Minibinder design against a gammaproteobacterial VapC family toxin

The starting design was an 80-residue minibinder of four helices, set against a largely hydrophobic surface of a type II toxin-antitoxin system VapC family toxin from Gammaproteobacteria.

Target sequence: MRYLLDTHVLLWSRASPERLSAEVVALLRSTENTLYVSMATLWECAIKVCIGKLVVPEGFFRIVANDYEILDIELAHLEATLQLPLLHRDPFDRLLVAQARLGGLTLVTRDRNVIRYQVPVVEA

Starting binder sequence: MSSEERVERALEVIDELEEEGKLSKVKAALFRFHIYAIAGDDEKAEEAAEDLKSLLKENKSEPPFSFGVFFAEVIKKYLQ

Binder helix 2 lay across the target's Trp43, Ile47, Pro91 and Phe92, and helix 4 covered target residues Met39, Leu42, Trp43, Ala46, Cys50 and Phe61. Helix 1 reached the target's Cys50 and Ile51, while helix 3 and the following loop met its stretch from Ile73 to Leu82. The backbone hydrogen bond between binder Phe65 and target Ile73 tied that loop down, and binder Ile38 made another from its backbone to target Lys53.

All structures and binding effects described here were computed, and none has been tested by experiment. Each mutant was made from the running best and compared with it, and every replacement refers to the binder.

Mutant 1. The replacement p.Phe71Leu gave a predicted loss of affinity. The phenylalanine, in helix 4, had rested against target Met39, Leu42 and Phe61, whereas leucine only grazed Leu42, Ala46 and Phe61. In this setting, the shorter side chain probably left a hydrophobic space underfilled.

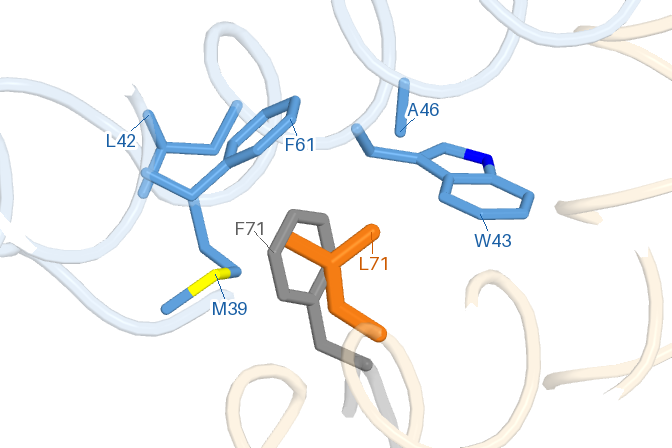
The p.Phe71Leu site near target Met39, Leu42, Trp43, Ala46 and Phe61, with the old side chain gray, the new one orange and target residues blue. Each close-up shows one of several predicted models, with close polar atoms joined by dashes; a bond that most other predictions lack is treated as absent in the text.

Mutant 2. With p.Phe31Tyr, predicted binding was essentially unchanged. Both rings lay against target Trp43 from helix 2, and the added hydroxyl found no new partner on the target. The starting design remained the running best.

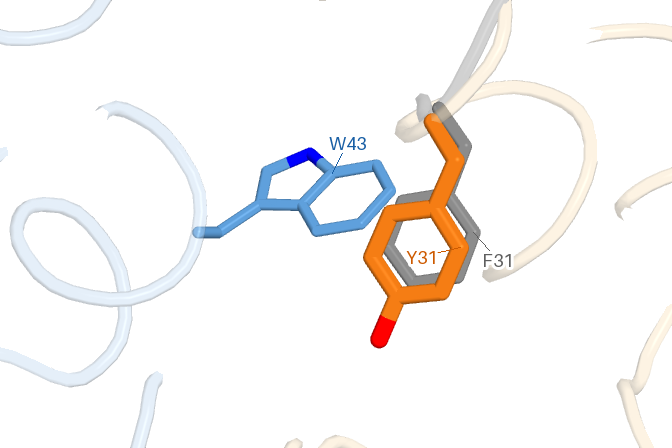
The p.Phe31Tyr replacement beside target Trp43.

Mutant 3. The p.Tyr78Met mutant was predicted to bind more tightly. Near the end of helix 4, tyrosine had contacted only target Cys50; methionine kept that contact and also reached Trp43 and Ile47. A flexible, nonpolar chain may have followed this surface better than a rigid ring could. This mutant became the running best.

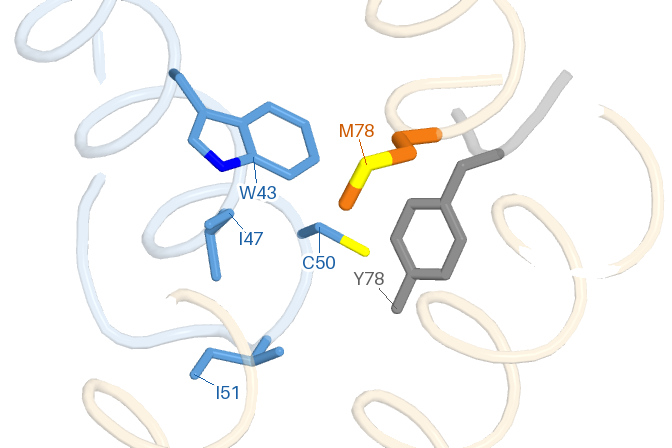
The p.Tyr78Met replacement with target Trp43, Ile47, Cys50 and Ile51.

Mutant 4. Introducing p.Ser3Ala made no appreciable difference to predicted affinity. The serine, at the start of helix 1, had only brushed target Ile51, and alanine had no lasting contact. Binder Arg6 also stopped packing against target Cys50, apparently at little cost. The replacement was not kept.

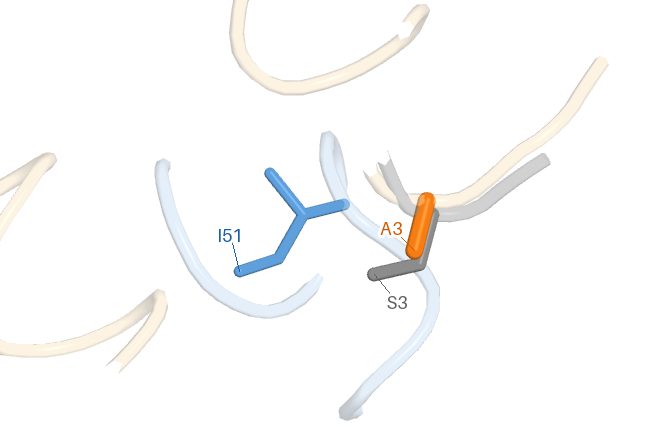
The p.Ser3Ala replacement near target Ile51.

Mutant 5. A large predicted loss followed p.Leu56Lys. From helix 3, leucine had packed against target Leu78 and Leu82, but lysine retained only Leu82. The binder shifted on the target: its Phe65 lost both its packing and its backbone hydrogen bond with target Ile73, which binder Phe67 now touched, and its Ile35 left target Trp43. A charged group was probably a poor match for this leucine patch.

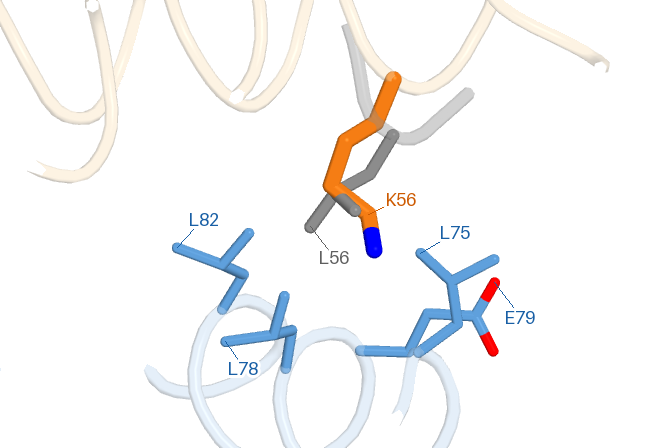
The p.Leu56Lys replacement with target Leu75, Leu78, Glu79 and Leu82.

Mutant 6. Together, p.Ala39Leu and p.Pro64Phe were expected to reduce affinity sharply. At binder position 39 in helix 2, both side chains merely skimmed target Ile51 and Lys53. In the loop, Phe64 added target Ile73 and Leu78 to the Glu74 contact that proline had made. However, binder Ile35, Leu56 and Glu62 parted from target Trp43, Leu82 and Leu75, respectively. Exchanging a rigid proline for a bulky ring may have disturbed the loop, although the effects of the two replacements could not be separated.

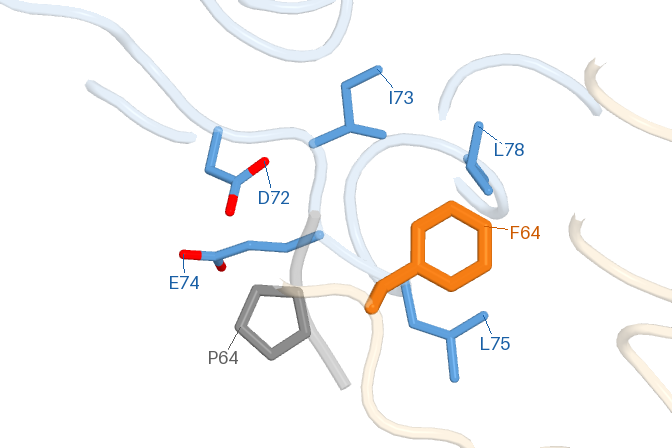
The p.Pro64Phe replacement with target Asp72, Ile73, Glu74, Leu75 and Leu78.

Mutant 7. The binder carrying p.Phe31Trp was predicted to bind more weakly. Tryptophan kept the contact with target Trp43 and extended to Ile47, and some packing appeared elsewhere. Against this, Trp43 lost its hydrogen bond with binder His34 and its contact with binder Ile35, and binder Arg6 left target Cys50. The larger ring system probably crowded its neighbors around Trp43.

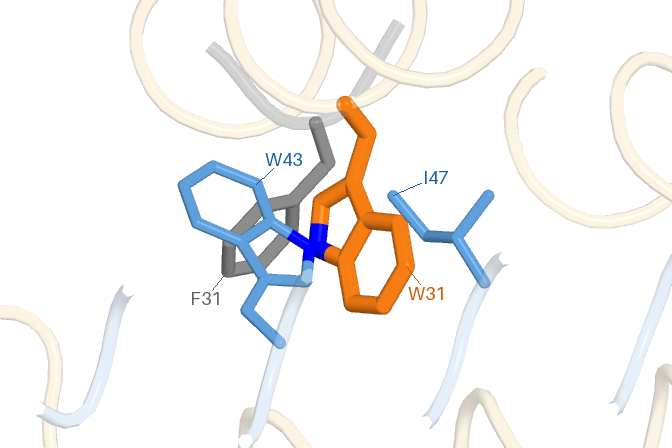
The p.Phe31Trp replacement beside target Trp43 and Ile47.

Mutant 8. The replacement p.Ala39Ile was predicted to be about neutral. Alanine had lightly touched target Ile51 and Lys53, and isoleucine did no more than brush Ile51, while binder Met78 lost target Ile47. Extra hydrophobic bulk seemed to have little to engage at this edge of the interface, and it was not carried forward.

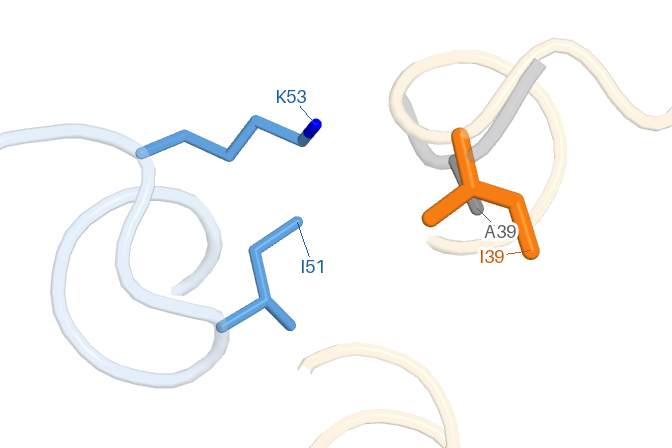
The p.Ala39Ile replacement near target Ile51 and Lys53.

Mutant 9. Combining p.Ile38Val and p.Ser66Asn produced a predicted gain. In helix 2, valine gave up the isoleucine's contact with target Glu44 but kept Ile47, Lys48, Ile51 and Phe92, along with the backbone hydrogen bond to Lys53. In the loop, Asn66 was as marginal to target Met39 and Asp72 as serine had been. The smaller branched residue may have fitted its pocket more comfortably, but neither replacement was tested alone. Both entered the running best, joining Met78.

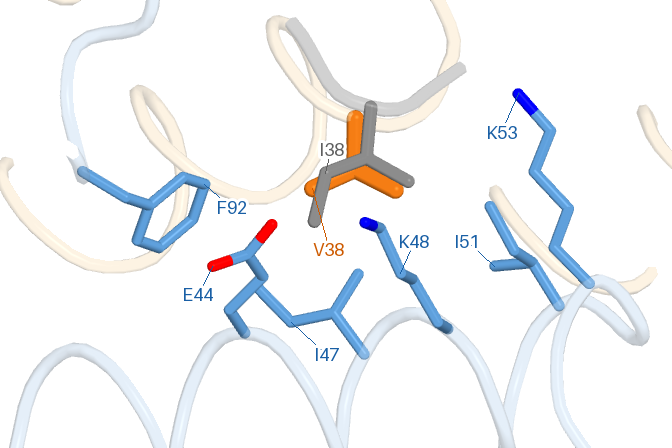
The p.Ile38Val replacement among target Glu44, Ile47, Lys48, Ile51, Lys53 and Phe92.

Mutant 10. With p.Val38Ser, the binder was predicted to bind much more weakly. Serine kept target Ile47 and the backbone hydrogen bond to Lys53, but lost Lys48, Ile51 and Phe92. Hydrogen bonds also disappeared between binder Arg6 and the backbone of target Cys50, binder His34 and target Trp43, and binder Phe65 and target Ile73. A small polar side chain was probably unable to fill this largely nonpolar pocket and steady the surrounding interface.

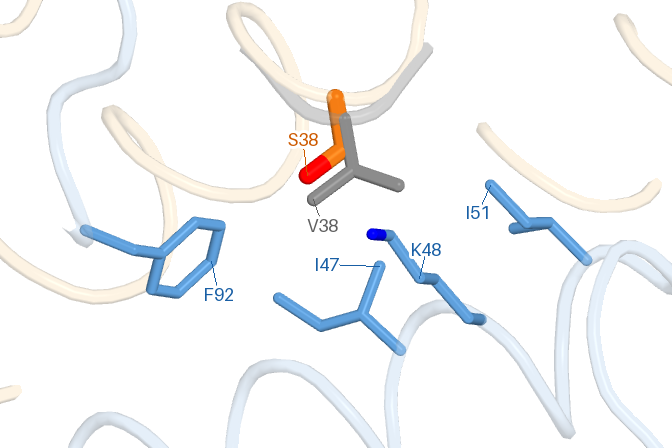
The p.Val38Ser replacement with target Ile47, Lys48, Ile51 and Phe92.

Mutant 11. The pair p.Ala49Lys and p.Ile75Ser was expected to reduce affinity. Binder position 49, in helix 3, had no persistent target contact with either residue. In helix 4, Ile75 had packed against target Ala46 and Phe61, and serine reached neither. Binder Phe67 exchanged target Ala65 and Ile70 for Trp43, and the backbone hydrogen bond from binder Phe65 was lost. Removing the hydrophobic side chain at position 75 was the more direct explanation, though an indirect effect of Lys49 could not be excluded.

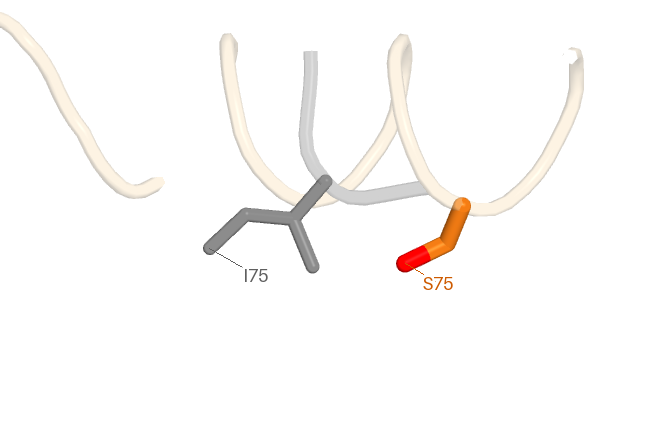
The p.Ile75Ser site, with the old binder laid onto the new pose and no target residue close enough to be drawn.

Mutant 12. Made again, now alongside Val38, Asn66 and Met78, p.Phe71Leu was predicted to bind more tightly than the running best. In this background the phenylalanine contacted only target Phe61, and leucine did the same, so there was less to give up than in mutant 1. Binder Ile14 and Phe67 gained target Trp43, and binder Leu30 gained target Ile73. Meanwhile, binder Val38 lost target Ile51, and binder Phe65 lost its packing and hydrogen bond with Ile73. The benefit probably came from this wider repacking, which would explain why the same replacement fared differently in the two backgrounds. Leu71 was carried forward.

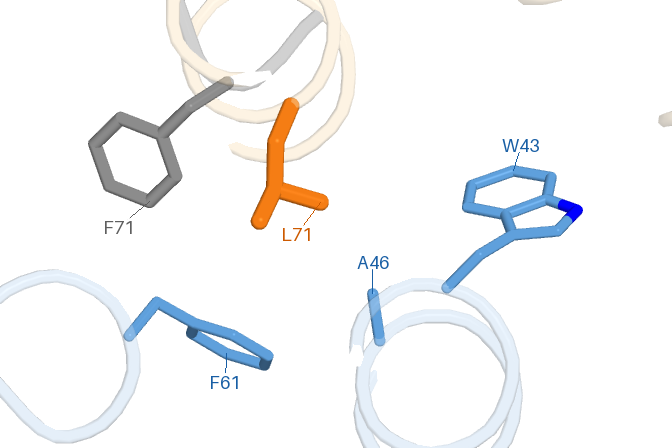
The p.Phe71Leu replacement with target Trp43, Ala46 and Phe61.

Mutant 13. Predicted affinity stayed about level with p.Phe31Met. Methionine lay against target Trp43 as phenylalanine had, and contacts gained by binder Val38 and Phe65 accompanied losses at binder Ile14, Leu30 and Glu62. Taken with the tyrosine and tryptophan mutants, this suggested that position 31 needed moderate bulk against Trp43 but not necessarily a ring. Phe31 was retained.

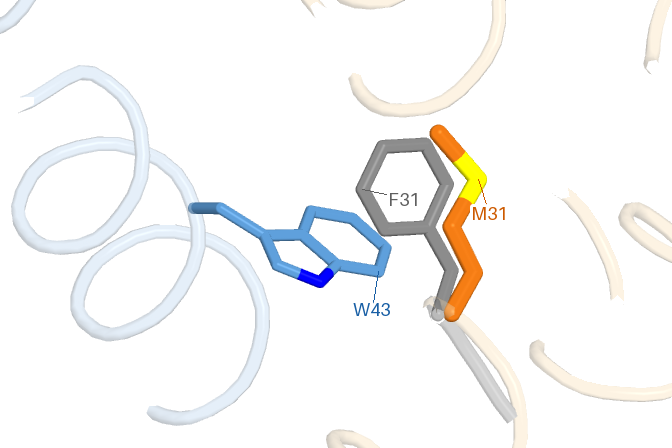
The p.Phe31Met replacement beside target Trp43.

Mutant 14. For p.Ile75Tyr, the outcome was a large predicted loss. In the running best, Ile75 no longer had a stable target contact, and tyrosine reached target Phe61. Although some other contacts formed, binder Ile14 and Ile35 both left target Trp43, and binder Leu30 left target Ile73. The ring may have altered how helix 4 sat. Together with the serine mutant, this pointed tentatively to a preference for a medium aliphatic residue here.

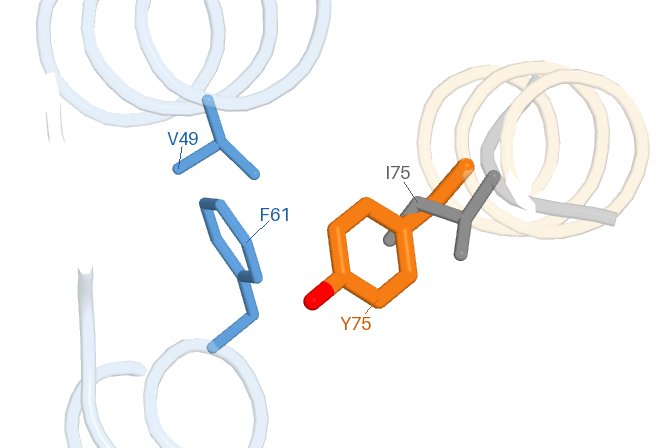
The p.Ile75Tyr replacement near target Val49 and Phe61.

Mutant 15. The replacement p.Phe67Met was expected to reduce affinity. At the start of helix 4, phenylalanine had spanned target Met39, Leu42 and Trp43, and methionine kept Met39 and Trp43 but not Leu42. The broad ring probably covered this hydrophobic patch more completely than a narrow chain.

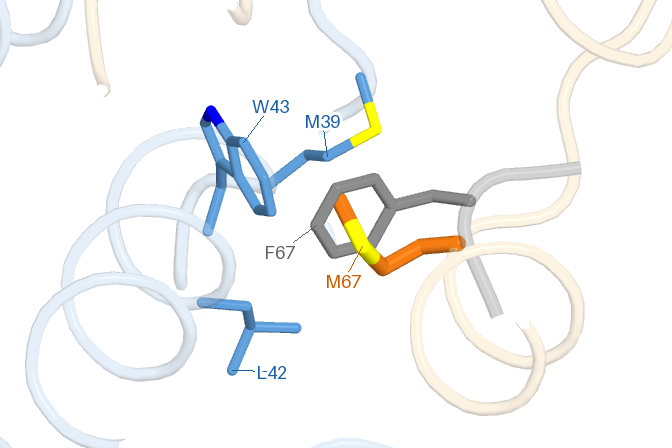
The p.Phe67Met replacement with target Met39, Leu42 and Trp43.

Mutant 16. Binding was predicted to be far weaker with p.Glu62Tyr. Both glutamate and tyrosine packed against target Leu75 from the loop, so the local contact did not explain the result. Further away, binder Phe67 gained target Ile73 and a backbone hydrogen bond to Asp72 but lost Leu42, while binder Leu71 lost target Phe61 and binder Leu30 lost Ile73. A change in the loop may have drawn helix 4 away from its hydrophobic partners.

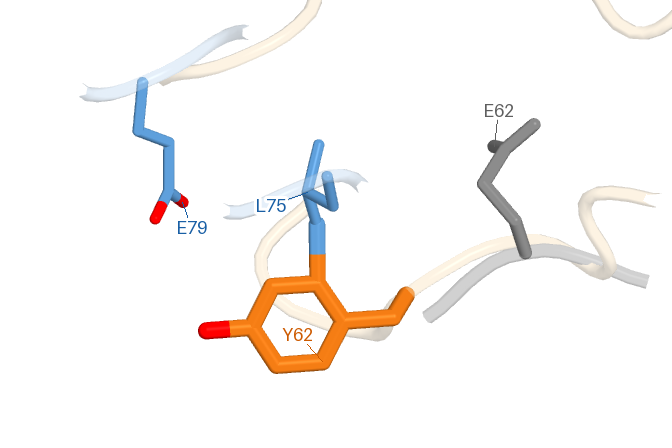
The p.Glu62Tyr replacement near target Leu75 and Glu79.

Mutant 17. The combination of p.Ser3Asp and p.Ile35Tyr brought a large predicted loss. Binder Ser3 had been only just in contact with target Ile51, whereas Ile35, in helix 2, had packed against target Trp43 and Ile47. The mutant could not be placed reliably on the target, so its contacts were unknown. Tyrosine may have been too large for that central position, but a contribution from the new charge at position 3 remained possible.

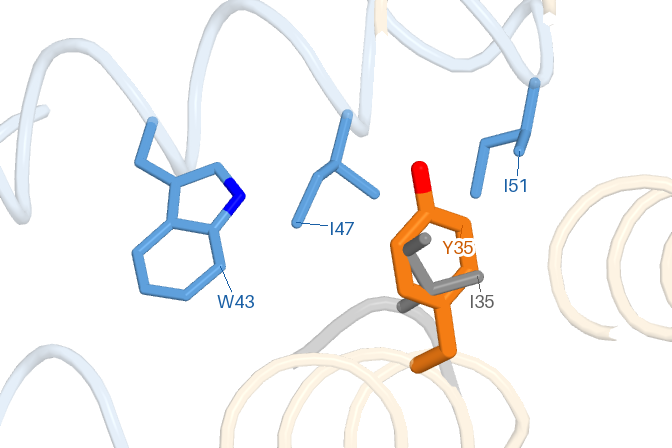
The p.Ile35Tyr replacement with target Trp43, Ile47 and Ile51.

Mutant 18. The replacement p.Lys27Asp was expected to reduce affinity greatly. Lysine, early in helix 2, had only grazed target Ile73, and aspartate made no lasting contact, a difference too small to explain the result. Binder Ile14 and Ile35 lost target Trp43 and binder Leu30 lost Ile73, despite new contacts at binder Val38 and Phe67. The charge reversal, or aspartate's poorer fit to a helix, may have unsettled helix 2.

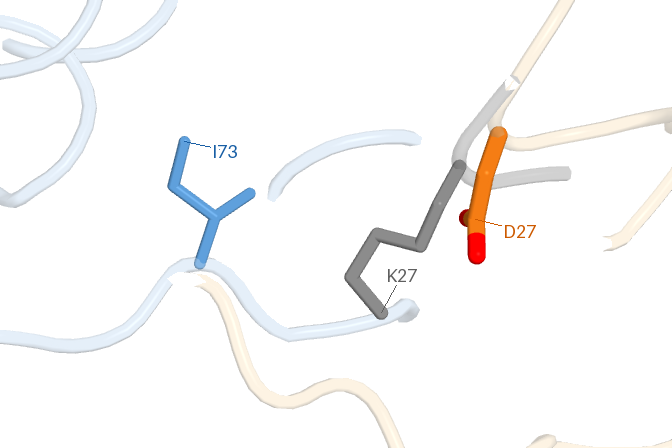
The p.Lys27Asp replacement near target Ile73.

Mutant 19. The p.Val38Phe mutant was predicted to bind far more weakly. Phenylalanine still touched target Ile47 and Lys48, but the Phe92 contact and the backbone hydrogen bond to Lys53 were gone, and neighboring binder Ala37 came away from target Pro91. The ring was probably too large for a pocket that had accommodated valine and isoleucine and that serine had underfilled.

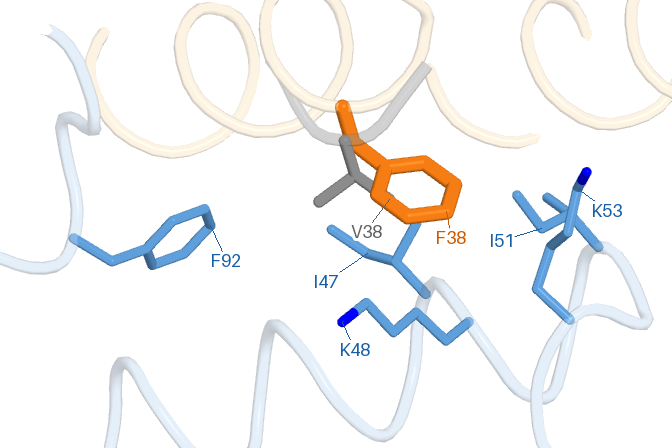
The p.Val38Phe replacement among target Ile47, Lys48, Ile51, Lys53 and Phe92.

The best design overall was mutant 12, carrying p.Ile38Val, p.Ser66Asn, p.Phe71Leu and p.Tyr78Met. It was predicted to bind far more tightly than the starting design, and its interface was modeled with confidence.

Final binder sequence: MSSEERVERALEVIDELEEEGKLSKVKAALFRFHIYAVAGDDEKAEEAAEDLKSLLKENKSEPPFNFGVFLAEVIKKMLQ

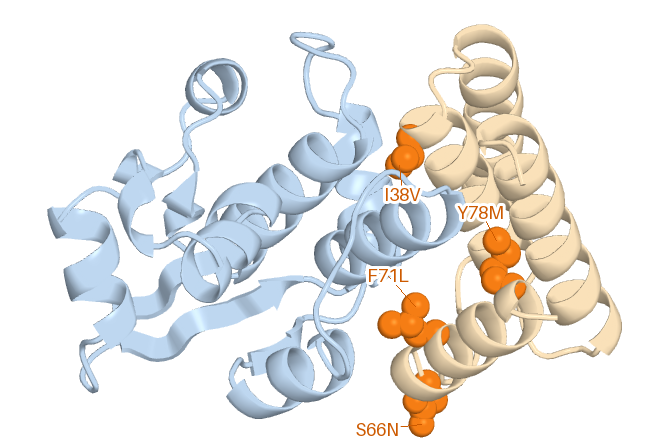
The whole final complex, with the target pale blue, the binder pale orange and the side chains that differ from the start shown as orange spheres.

The predictions favored a binder that enclosed target Trp43 in well-fitted, mostly nonpolar side chains. In the final design these were Ile14, Phe31, Ile35, Phe67 and Phe70, with His34 both packing and hydrogen bonding to it. Position 31 accepted phenylalanine, tyrosine or methionine, while position 67 did better with phenylalanine, which also covered target Met39 and Leu42. Position 38 called for a compact, branched hydrophobic residue against target Ile47, Lys48 and Phe92, with its backbone bonded to Lys53. Around this center, the models favored binder Met78 by target Cys50, Leu56 on target Leu78, and isoleucine at position 75. Leucine at position 71, against target Phe61, was preferred only once the other replacements were present.

The predictions argued against tryptophan at binder position 31, serine or phenylalanine at 38, lysine at 56, tyrosine at 62 or 75, and aspartate at 27. They also cast doubt on Tyr35, Phe64 and Ser75, each tested only in a pair. Added bulk that made a new local contact could cost others nearby, so the models favored side chains sized to preserve the packing around target Trp43 and the pocket at Phe92.